Scientist: The target is the carbon storage regulator from Zooshikella, possibly just one domain of it: MLILGRQVGQSLRVGDFRLILRGRNPKDAEITLVYGHRVRIMTVAYTLAFKLGKSITITPYSHRGNEFINERAMNQVNFHIRAPRDVPVIRDEVEAVRSQQST

The starting binder is a nanobody, numbered sequentially rather than by an antibody scheme: QVQLQESGGGLVQPGGSLRLSCAASGLDFAVYDVSWYRQAPGKERELVATTLSSGSSTQYADSVKGRFTISRDNAKNTVSLQMNSLKPEDTAVYYCNLKGWPPDDGDDYWGQGTQVTVSS

Here is the predicted structure of the unmutated complex.
Amino acid sequence: MLILGRQVGQSLRVGDFRLILRGRNPKDAEITLVYGHRVRIMTVAYTLAFKLGKSITITPYSHRGNEFINERAMNQVNFHIRAPRDVPVIRDEVEAVRSQQST
Amino acid sequence: QVQLQESGGGLVQPGGSLRLSCAASGLDFAVYDVSWYRQAPGKERELVATTLSSGSSTQYADSVKGRFTISRDNAKNTVSLQMNSLKPEDTAVYYCNLKGWPPDDGDDYWGQGTQVTVSS
């Protein structure tokens, strides 16, 4: 299981899926899911797991607490990702650096 | 284990109304596309209404548009189908379906169905 924090506007890739954090509310987050040509905008409740296909389970958590109130924390969601070991999980900023370096 | 249970079917006169409910245990409805299907005797199962994840978009079969309304209740983990101005051709077994994403590679859960009979 991996835990990845994303700010609004950032994304991650899990296998063939891309998950983009588009916004966050007190009880849920708005995400965009991409799979090939398919795109879906949906709202996901914090602490409740959802599946991508049959083998990937993601649980969103809001970073909340009196000790951590700031603009960055207000815009961050921690995704807990359960996936088979052979499924790559890559943050968008790491993927972008790899593409630039391969020239 | 995920289980779906439909309720609210029955016998009604033409022009009457019924409200169907679909309740689930073991999952959060908000992350699934939830659909009502129906099947009349001797016919293929047909899509009636769909509410996409979190209830952000709805779609209806042309034959029920303006008469049926699909809705979610996230607090109760239920989806309902309000059926107004019922006609004899609406007579069928109505099924609740939950479909994960992408639909051809995700979960696909079905209820056992509830009978709706519209007769004069």

Where does it sit?

Colleague: On target strands carrying Phe17, Leu33, Tyr35, Arg38, Arg40, Met42 and Phe50 to Leu52, and loops carrying Leu48, Ala49, Gly53 and Lys54. The site mixes hydrophobic and positively charged side chains, and the binder reaches it mainly through its CDR1 and CDR3 loops. All structures and binding effects here are computational predictions, not experimental measurements.

Scientist: With that design as the baseline, what does D28Y do?

Colleague: It is predicted to be damaging. Binder Asp28, in CDR1, rests against target Leu48, whereas the tyrosine mutant has no reliable placement. The ring may be too bulky beside that target loop.

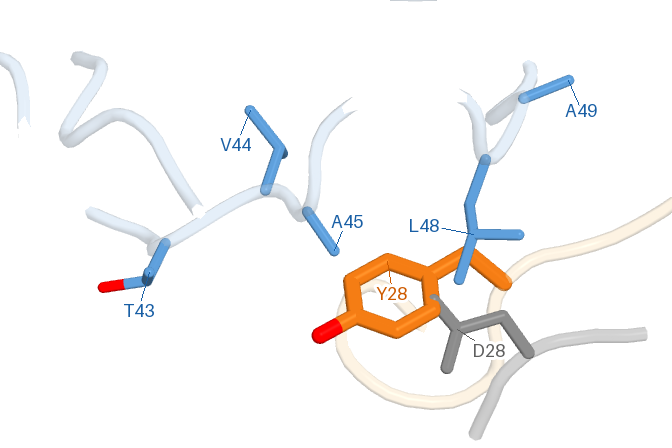
D28Y near target Ala45, Leu48 and Ala49, with the old side chain gray, the new one orange and target residues blue. Dashes in these pictures mark polar contacts in a single prediction; the text counts only contacts that most of the models share.

Scientist: What about D33E with G106M?

Colleague: The pair is predicted to be damaging. Binder Asp33, in CDR1, forms a salt bridge with target Arg40, and CDR3's Gly106 grazes target Gly53 and Lys54. The mutant's position becomes uncertain. Glutamate's extra length or methionine's bulk could be responsible.

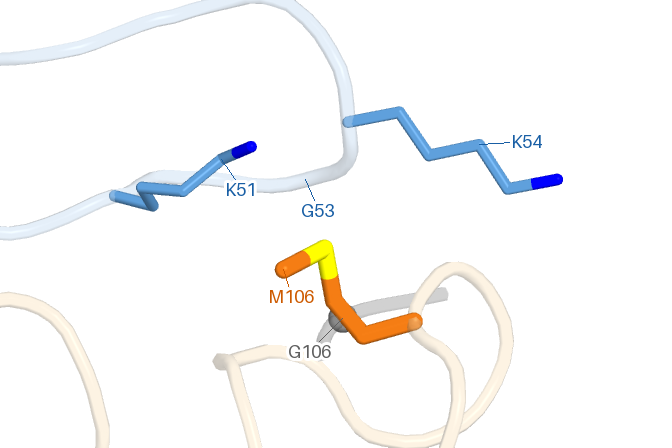
G106M beside target Lys51, Gly53 and Lys54.

Scientist: And V31F with D107V?

Colleague: Together they are predicted to be advantageous, giving a new baseline. In CDR1, Val31 touched target Met42 and Phe50. Phenylalanine also reaches Leu33, Lys51 and Leu52, with a backbone hydrogen bond to Arg40. In CDR3, position 107 trades a salt bridge with target Lys51 for packing against Lys54. Binder Trp101 gains target Leu52 but loses Val34, and binder Pro102 leaves Arg38. The ring plausibly fills a hydrophobic patch better, though neither mutation is isolated.

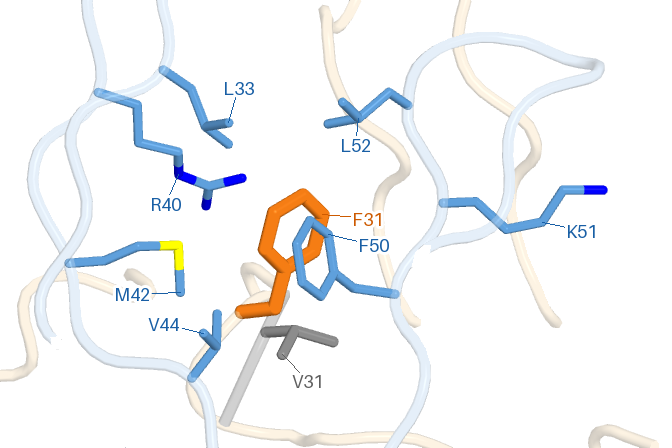
V31F among target Leu33, Met42, Phe50 and Leu52.

Scientist: How do A30S, F31V and G55S fare together?

Colleague: They are predicted to be tolerated, with no real change, so the baseline stays. The binder shifts: its Val31 meets target Ala49 and Lys51 instead of the hydrophobic patch, while the new serines at 30 and CDR2's 55 barely reach the target. Binder Asp28 loses target Ala45 and Leu48, but binder Tyr32 gains Lys51 and Ser54 gains Thr43 and Val44, which may compensate.

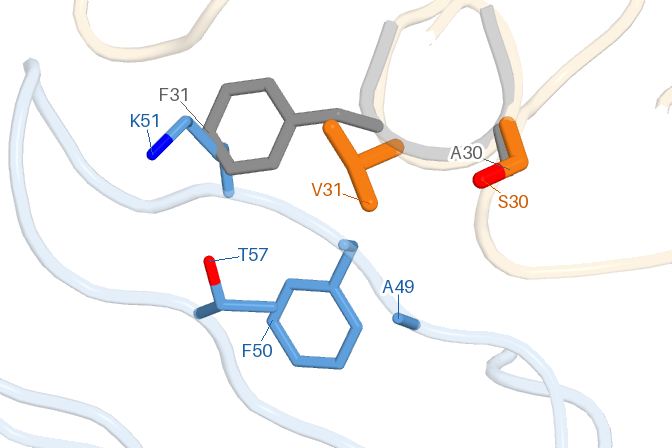
F31V and A30S near target Ala49, Phe50 and Lys51, with the old binder laid onto the new pose.

Scientist: What happens with F31I, S54D and P103G?

Colleague: That mutant is predicted to be severely damaging. Binder Phe31 had broad hydrophobic contacts, Ser54 no steady ones, and Pro103 a glancing touch on target Arg38. Now no dependable arrangement emerges. Ring removal, added charge and a looser CDR3 could each contribute.

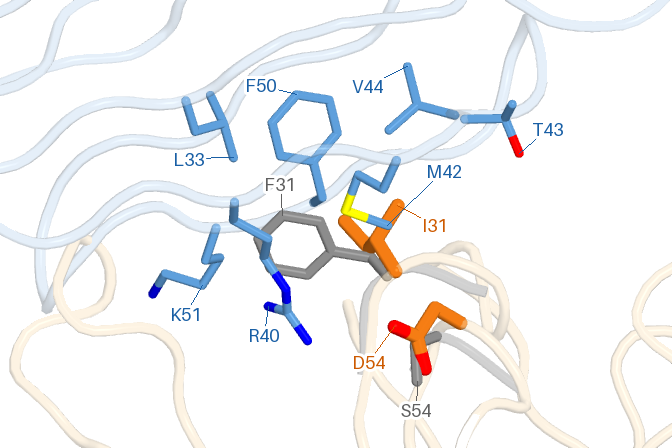
F31I and S54D near target Arg40, Met42 and Phe50, with the mutant laid onto the earlier pose.

Scientist: Y32V alone?

Colleague: It is predicted to be very damaging, leaving the docking uncertain. Binder Tyr32 only brushes target Arg40, Phe50 and Lys51, so contacts hardly explain this. Tyrosine may support CDR1's shape.

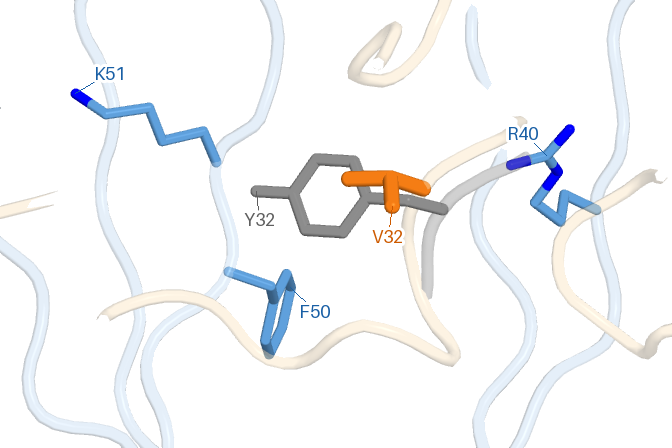
Y32V beside target Arg40, Phe50 and Lys51.

Scientist: What does G106I do?

Colleague: This mutation is predicted to be highly damaging. Binder Gly106 just skims target Gly53, yet with isoleucine the complex cannot be placed with confidence. CDR3 may need glycine's small size or backbone freedom, which would also fit the methionine mutant.

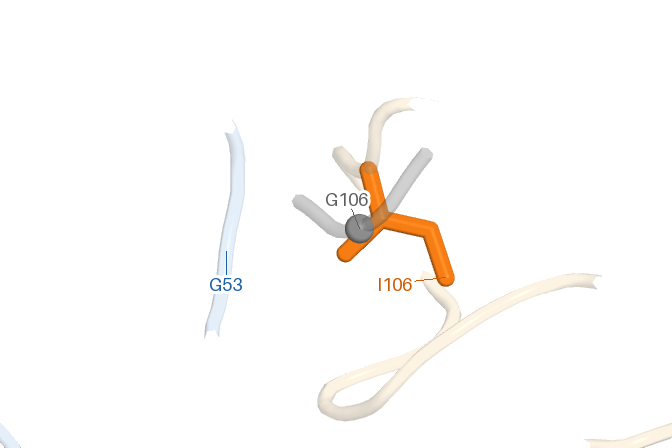
G106I next to target Gly53.

Scientist: And P102R?

Colleague: Arginine there is predicted to be severely damaging. Binder Pro102, in CDR3, lies against target Phe17 and Tyr35, and the mutant has no convincing fit. Proline probably both stiffens the loop and offers those rings a compact nonpolar surface.

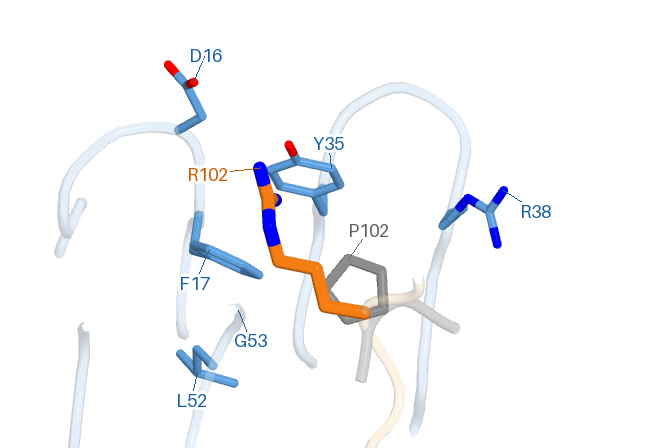
P102R near target Phe17, Tyr35 and Arg38, with the mutant laid onto the earlier pose.

Scientist: How about P102Y with V107I?

Colleague: These too are predicted to be very damaging. Binder Pro102's packing on target Phe17 and Tyr35, and Val107's on Lys54, give way to an unresolved interface. Given the arginine result, losing proline is the likelier cause, but isoleucine isn't separated out.

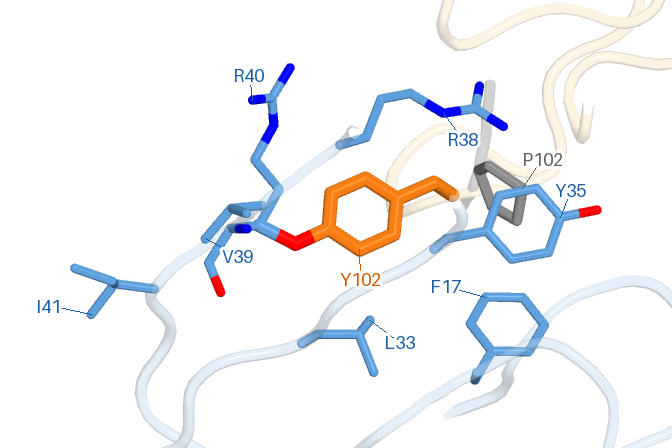
P102Y near target Phe17, Tyr35 and Arg38.

Scientist: What comes of D33N?

Colleague: It is predicted to be damaging. Asparagine resembles binder Asp33 in size but cannot form its salt bridge with target Arg40, and the placement becomes unreliable. Taken with the glutamate mutant, this suggests both charge and reach may matter.

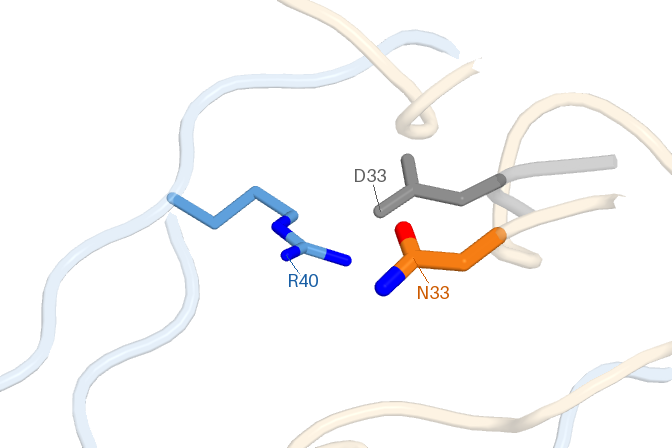
D33N beside target Arg40.

Scientist: And D28A?

Colleague: Alanine is predicted to be tolerated, leaving things about level, so the baseline keeps Asp28. The binder loses a hydrogen bond to target Ala45's backbone but retains Leu48 packing and a backbone bond with Ala49, while its Pro103 gains Arg38. Set beside tyrosine, this suggests small size counts more than charge.

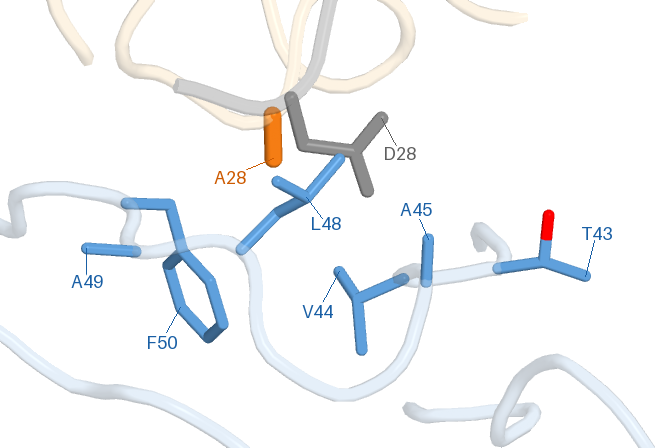
D28A near target Ala45, Leu48 and Ala49.

Scientist: What about F31V, W101F and V107A?

Colleague: The combination is predicted to be severely damaging, with no trustworthy docking. In the baseline, binder Trp101 spans target Phe17, Leu33, Tyr35, Arg38, Arg40 and Leu52, and hydrogen-bonds to Gly53 through the backbone. Shrinking it along with Phe31 and Val107 probably removes too much packing, though the blame cannot be divided.

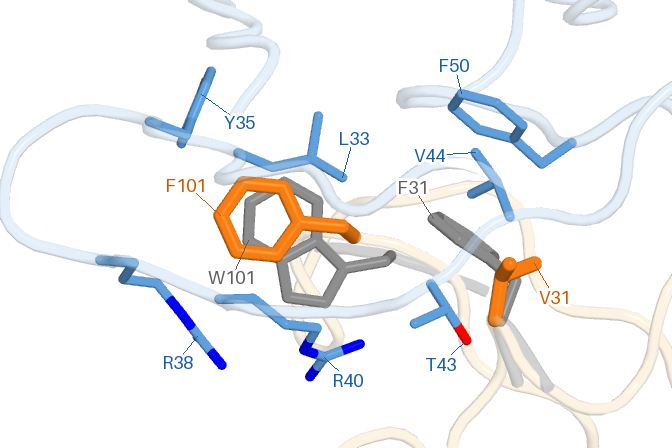
W101F and F31V near target Leu33, Tyr35, Arg40 and Phe50.

Scientist: How does D104N fare?

Colleague: It is predicted to be strongly advantageous and becomes the baseline. Binder Asp104, in CDR3, had a salt bridge with target Arg38, while asparagine merely grazes Lys54. Elsewhere, binder Pro103 packs against Arg38, Gly26 makes a backbone hydrogen bond with Ala49, and Asn77 meets Leu48. The gain may come from this resettling rather than from asparagine's own contact.

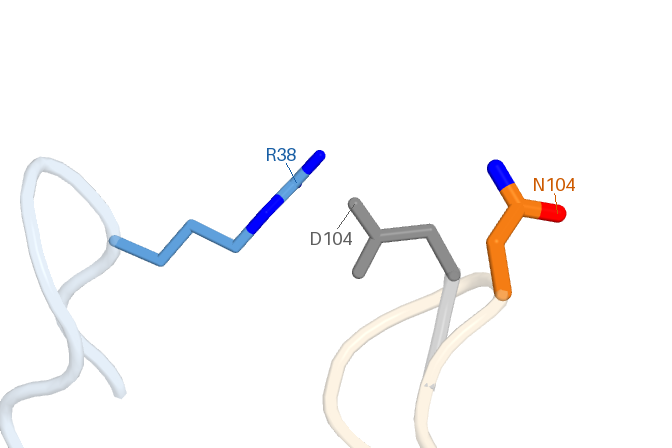
D104N beside target Arg38.

Scientist: And P102A with P103L?

Colleague: Those mutations are predicted to be highly damaging. Binder Pro102 sat against target Phe17 and Tyr35, and Pro103 against Arg38. Without them the binder's position is unclear, perhaps because CDR3 loses the rigidity that presents neighboring Trp101.

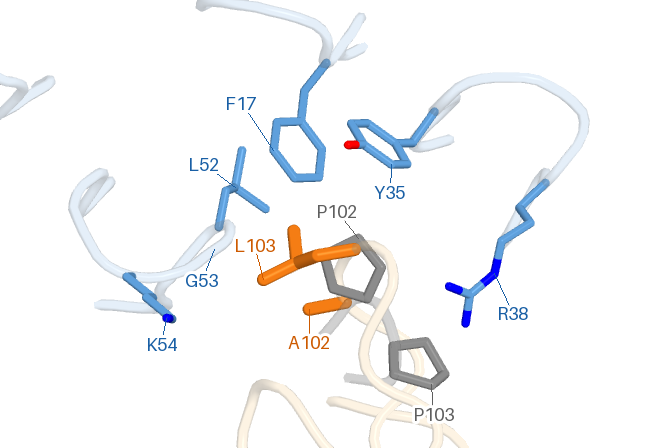
P102A and P103L near target Phe17, Tyr35 and Arg38.

Scientist: What does G26R do?

Colleague: It is predicted to be advantageous and is carried forward. At this edge of CDR1, arginine keeps glycine's backbone hydrogen bond with target Ala49, and binder Phe31 adds packing on Arg40. The new side chain has no clear partner, so the reason remains uncertain.

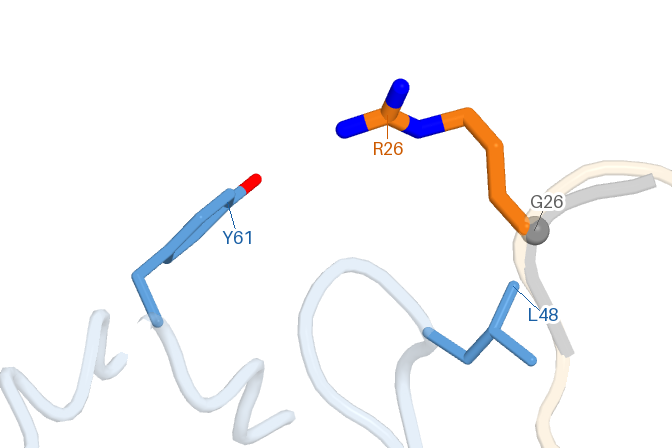
G26R near target Leu48 and Tyr61.

Scientist: V107A by itself?

Colleague: That is predicted to be tolerated, making little difference, and Val107 stays. Alanine exchanges packing on target Lys54 for packing on Lys51 and a backbone hydrogen bond with Gly53. Binder Phe31 gains target Lys51, while Trp101 gains Arg38 and loses Leu52. Either small nonpolar residue seems to suit the lysines' hydrocarbon stems.

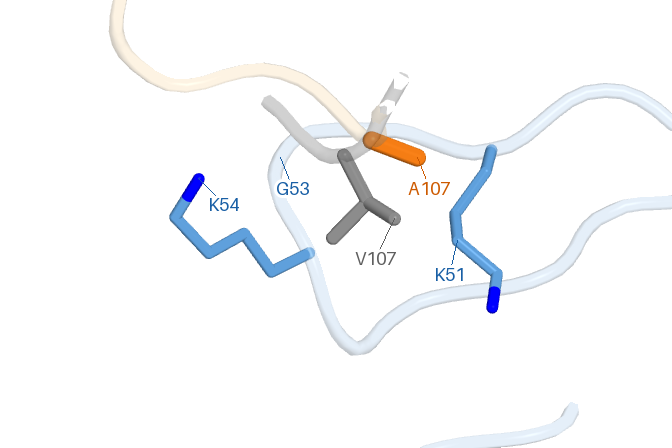
V107A beside target Lys51, Gly53 and Lys54.

Scientist: How about A30G, N104D and D105S?

Colleague: As a set they are predicted to be advantageous, and the baseline takes them all. Binder position 30 still only brushes target Met42. Asp104 restores the salt bridge with target Arg38, while Ser105 replaces a hydrogen bond to Tyr35 with faint contacts to Tyr35, Gly53 and Lys54. Both this step and D104N leave a single aspartate at 104 and 105, so the loop may prefer that, but no mutation here earns individual credit.

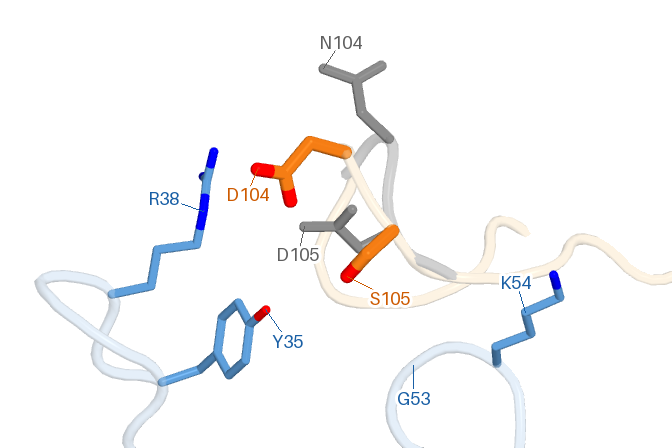
D105S and N104D near target Tyr35, Arg38, Gly53 and Lys54.

Scientist: What happens with Y32F and P102M?

Colleague: They are predicted to be very damaging, and no firm arrangement is found. Binder Tyr32 now hydrogen-bonds to target Lys51's backbone, and phenylalanine lacks its hydroxyl. Methionine replaces the proline against target Phe17 and Tyr35. Either loss could suffice.

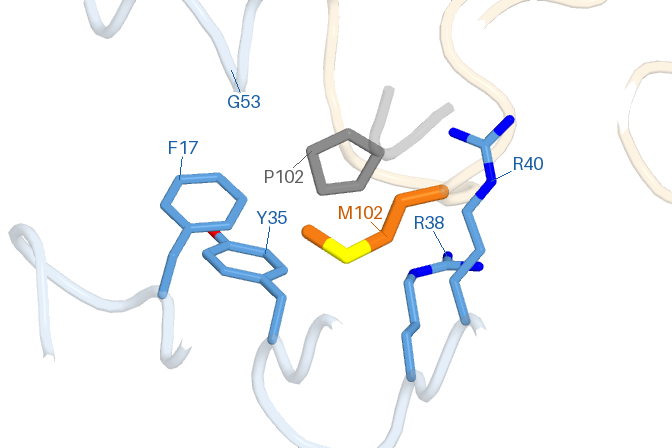
P102M near target Phe17 and Tyr35, with the mutant laid onto the earlier pose.

Scientist: And L27S?

Colleague: Serine is predicted to be severely damaging, leaving the complex ill-defined. Binder Leu27 scarcely touches target Leu48 and Ala49, so the interface offers little explanation. Its hydrophobic side chain may anchor CDR1 within the nanobody.

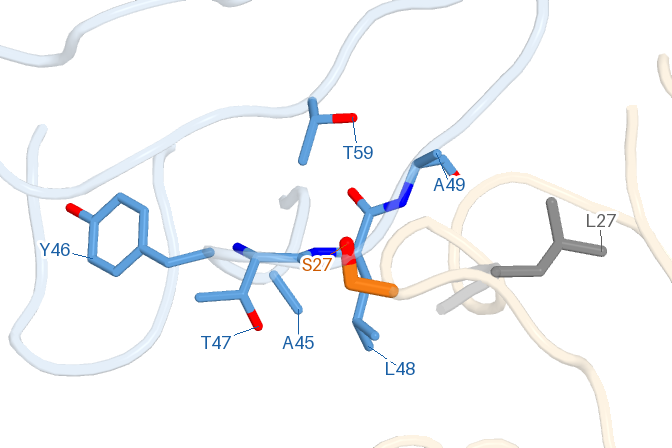
L27S near target Leu48 and Ala49, with the mutant laid onto the earlier pose.

Scientist: Which design comes out best overall?

Colleague: The one carrying G26R, A30G, V31F, D105S and D107V, with position 104 back at aspartate. It is predicted to be far better than the start, with a confidently modelled interface: QVQLQESGGGLVQPGGSLRLSCAASRLDFGFYDVSWYRQAPGKERELVATTLSSGSSTQYADSVKGRFTISRDNAKNTVSLQMNSLKPEDTAVYYCNLKGWPPDSGVDYWGQGTQVTVSS

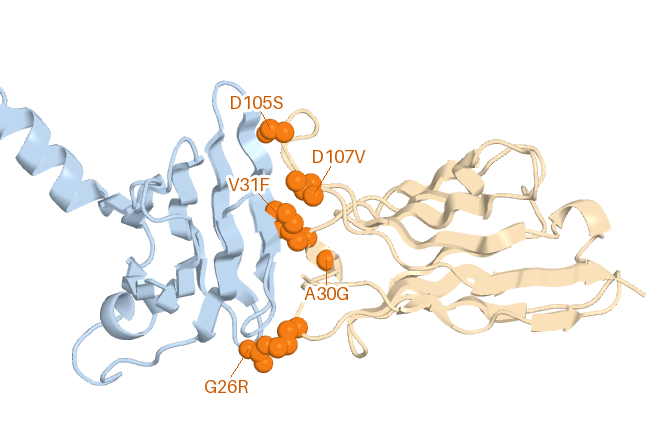
The final complex, with the target pale blue, the binder pale orange and side chains that differ from the start as orange spheres.

Scientist: So what does this target want from a binder?

Colleague: The predictions favor large aromatics on its hydrophobic strands: binder Phe31 against target Leu33, Met42, Phe50 and Leu52, and Trp101 against Phe17, Leu33, Tyr35 and Leu52. Valine at 31 held level only in a shifted pose with other mutations. Binder Pro102 and Pro103 extend the packing across target Phe17, Tyr35 and Arg38.

Around that core, they favor hydrogen bonds to the target's backbone, from binder positions 26 and 28 to Ala49, Tyr32 to Lys51, and Trp101 to Gly53. Binder position 28 suits a small residue and 107 a small nonpolar one.

Acidic residues need selective placement, even on this basic surface. The predictions favor one aspartate at binder 104 or 105 over both. They also favor keeping binder Asp33, although in the final model it is binder Ser53 that hydrogen-bonds to target Arg40. They argue against bulk at binder positions 28 and 106, and against replacing Pro102, Tyr32 or Leu27, even where direct contact looks slight.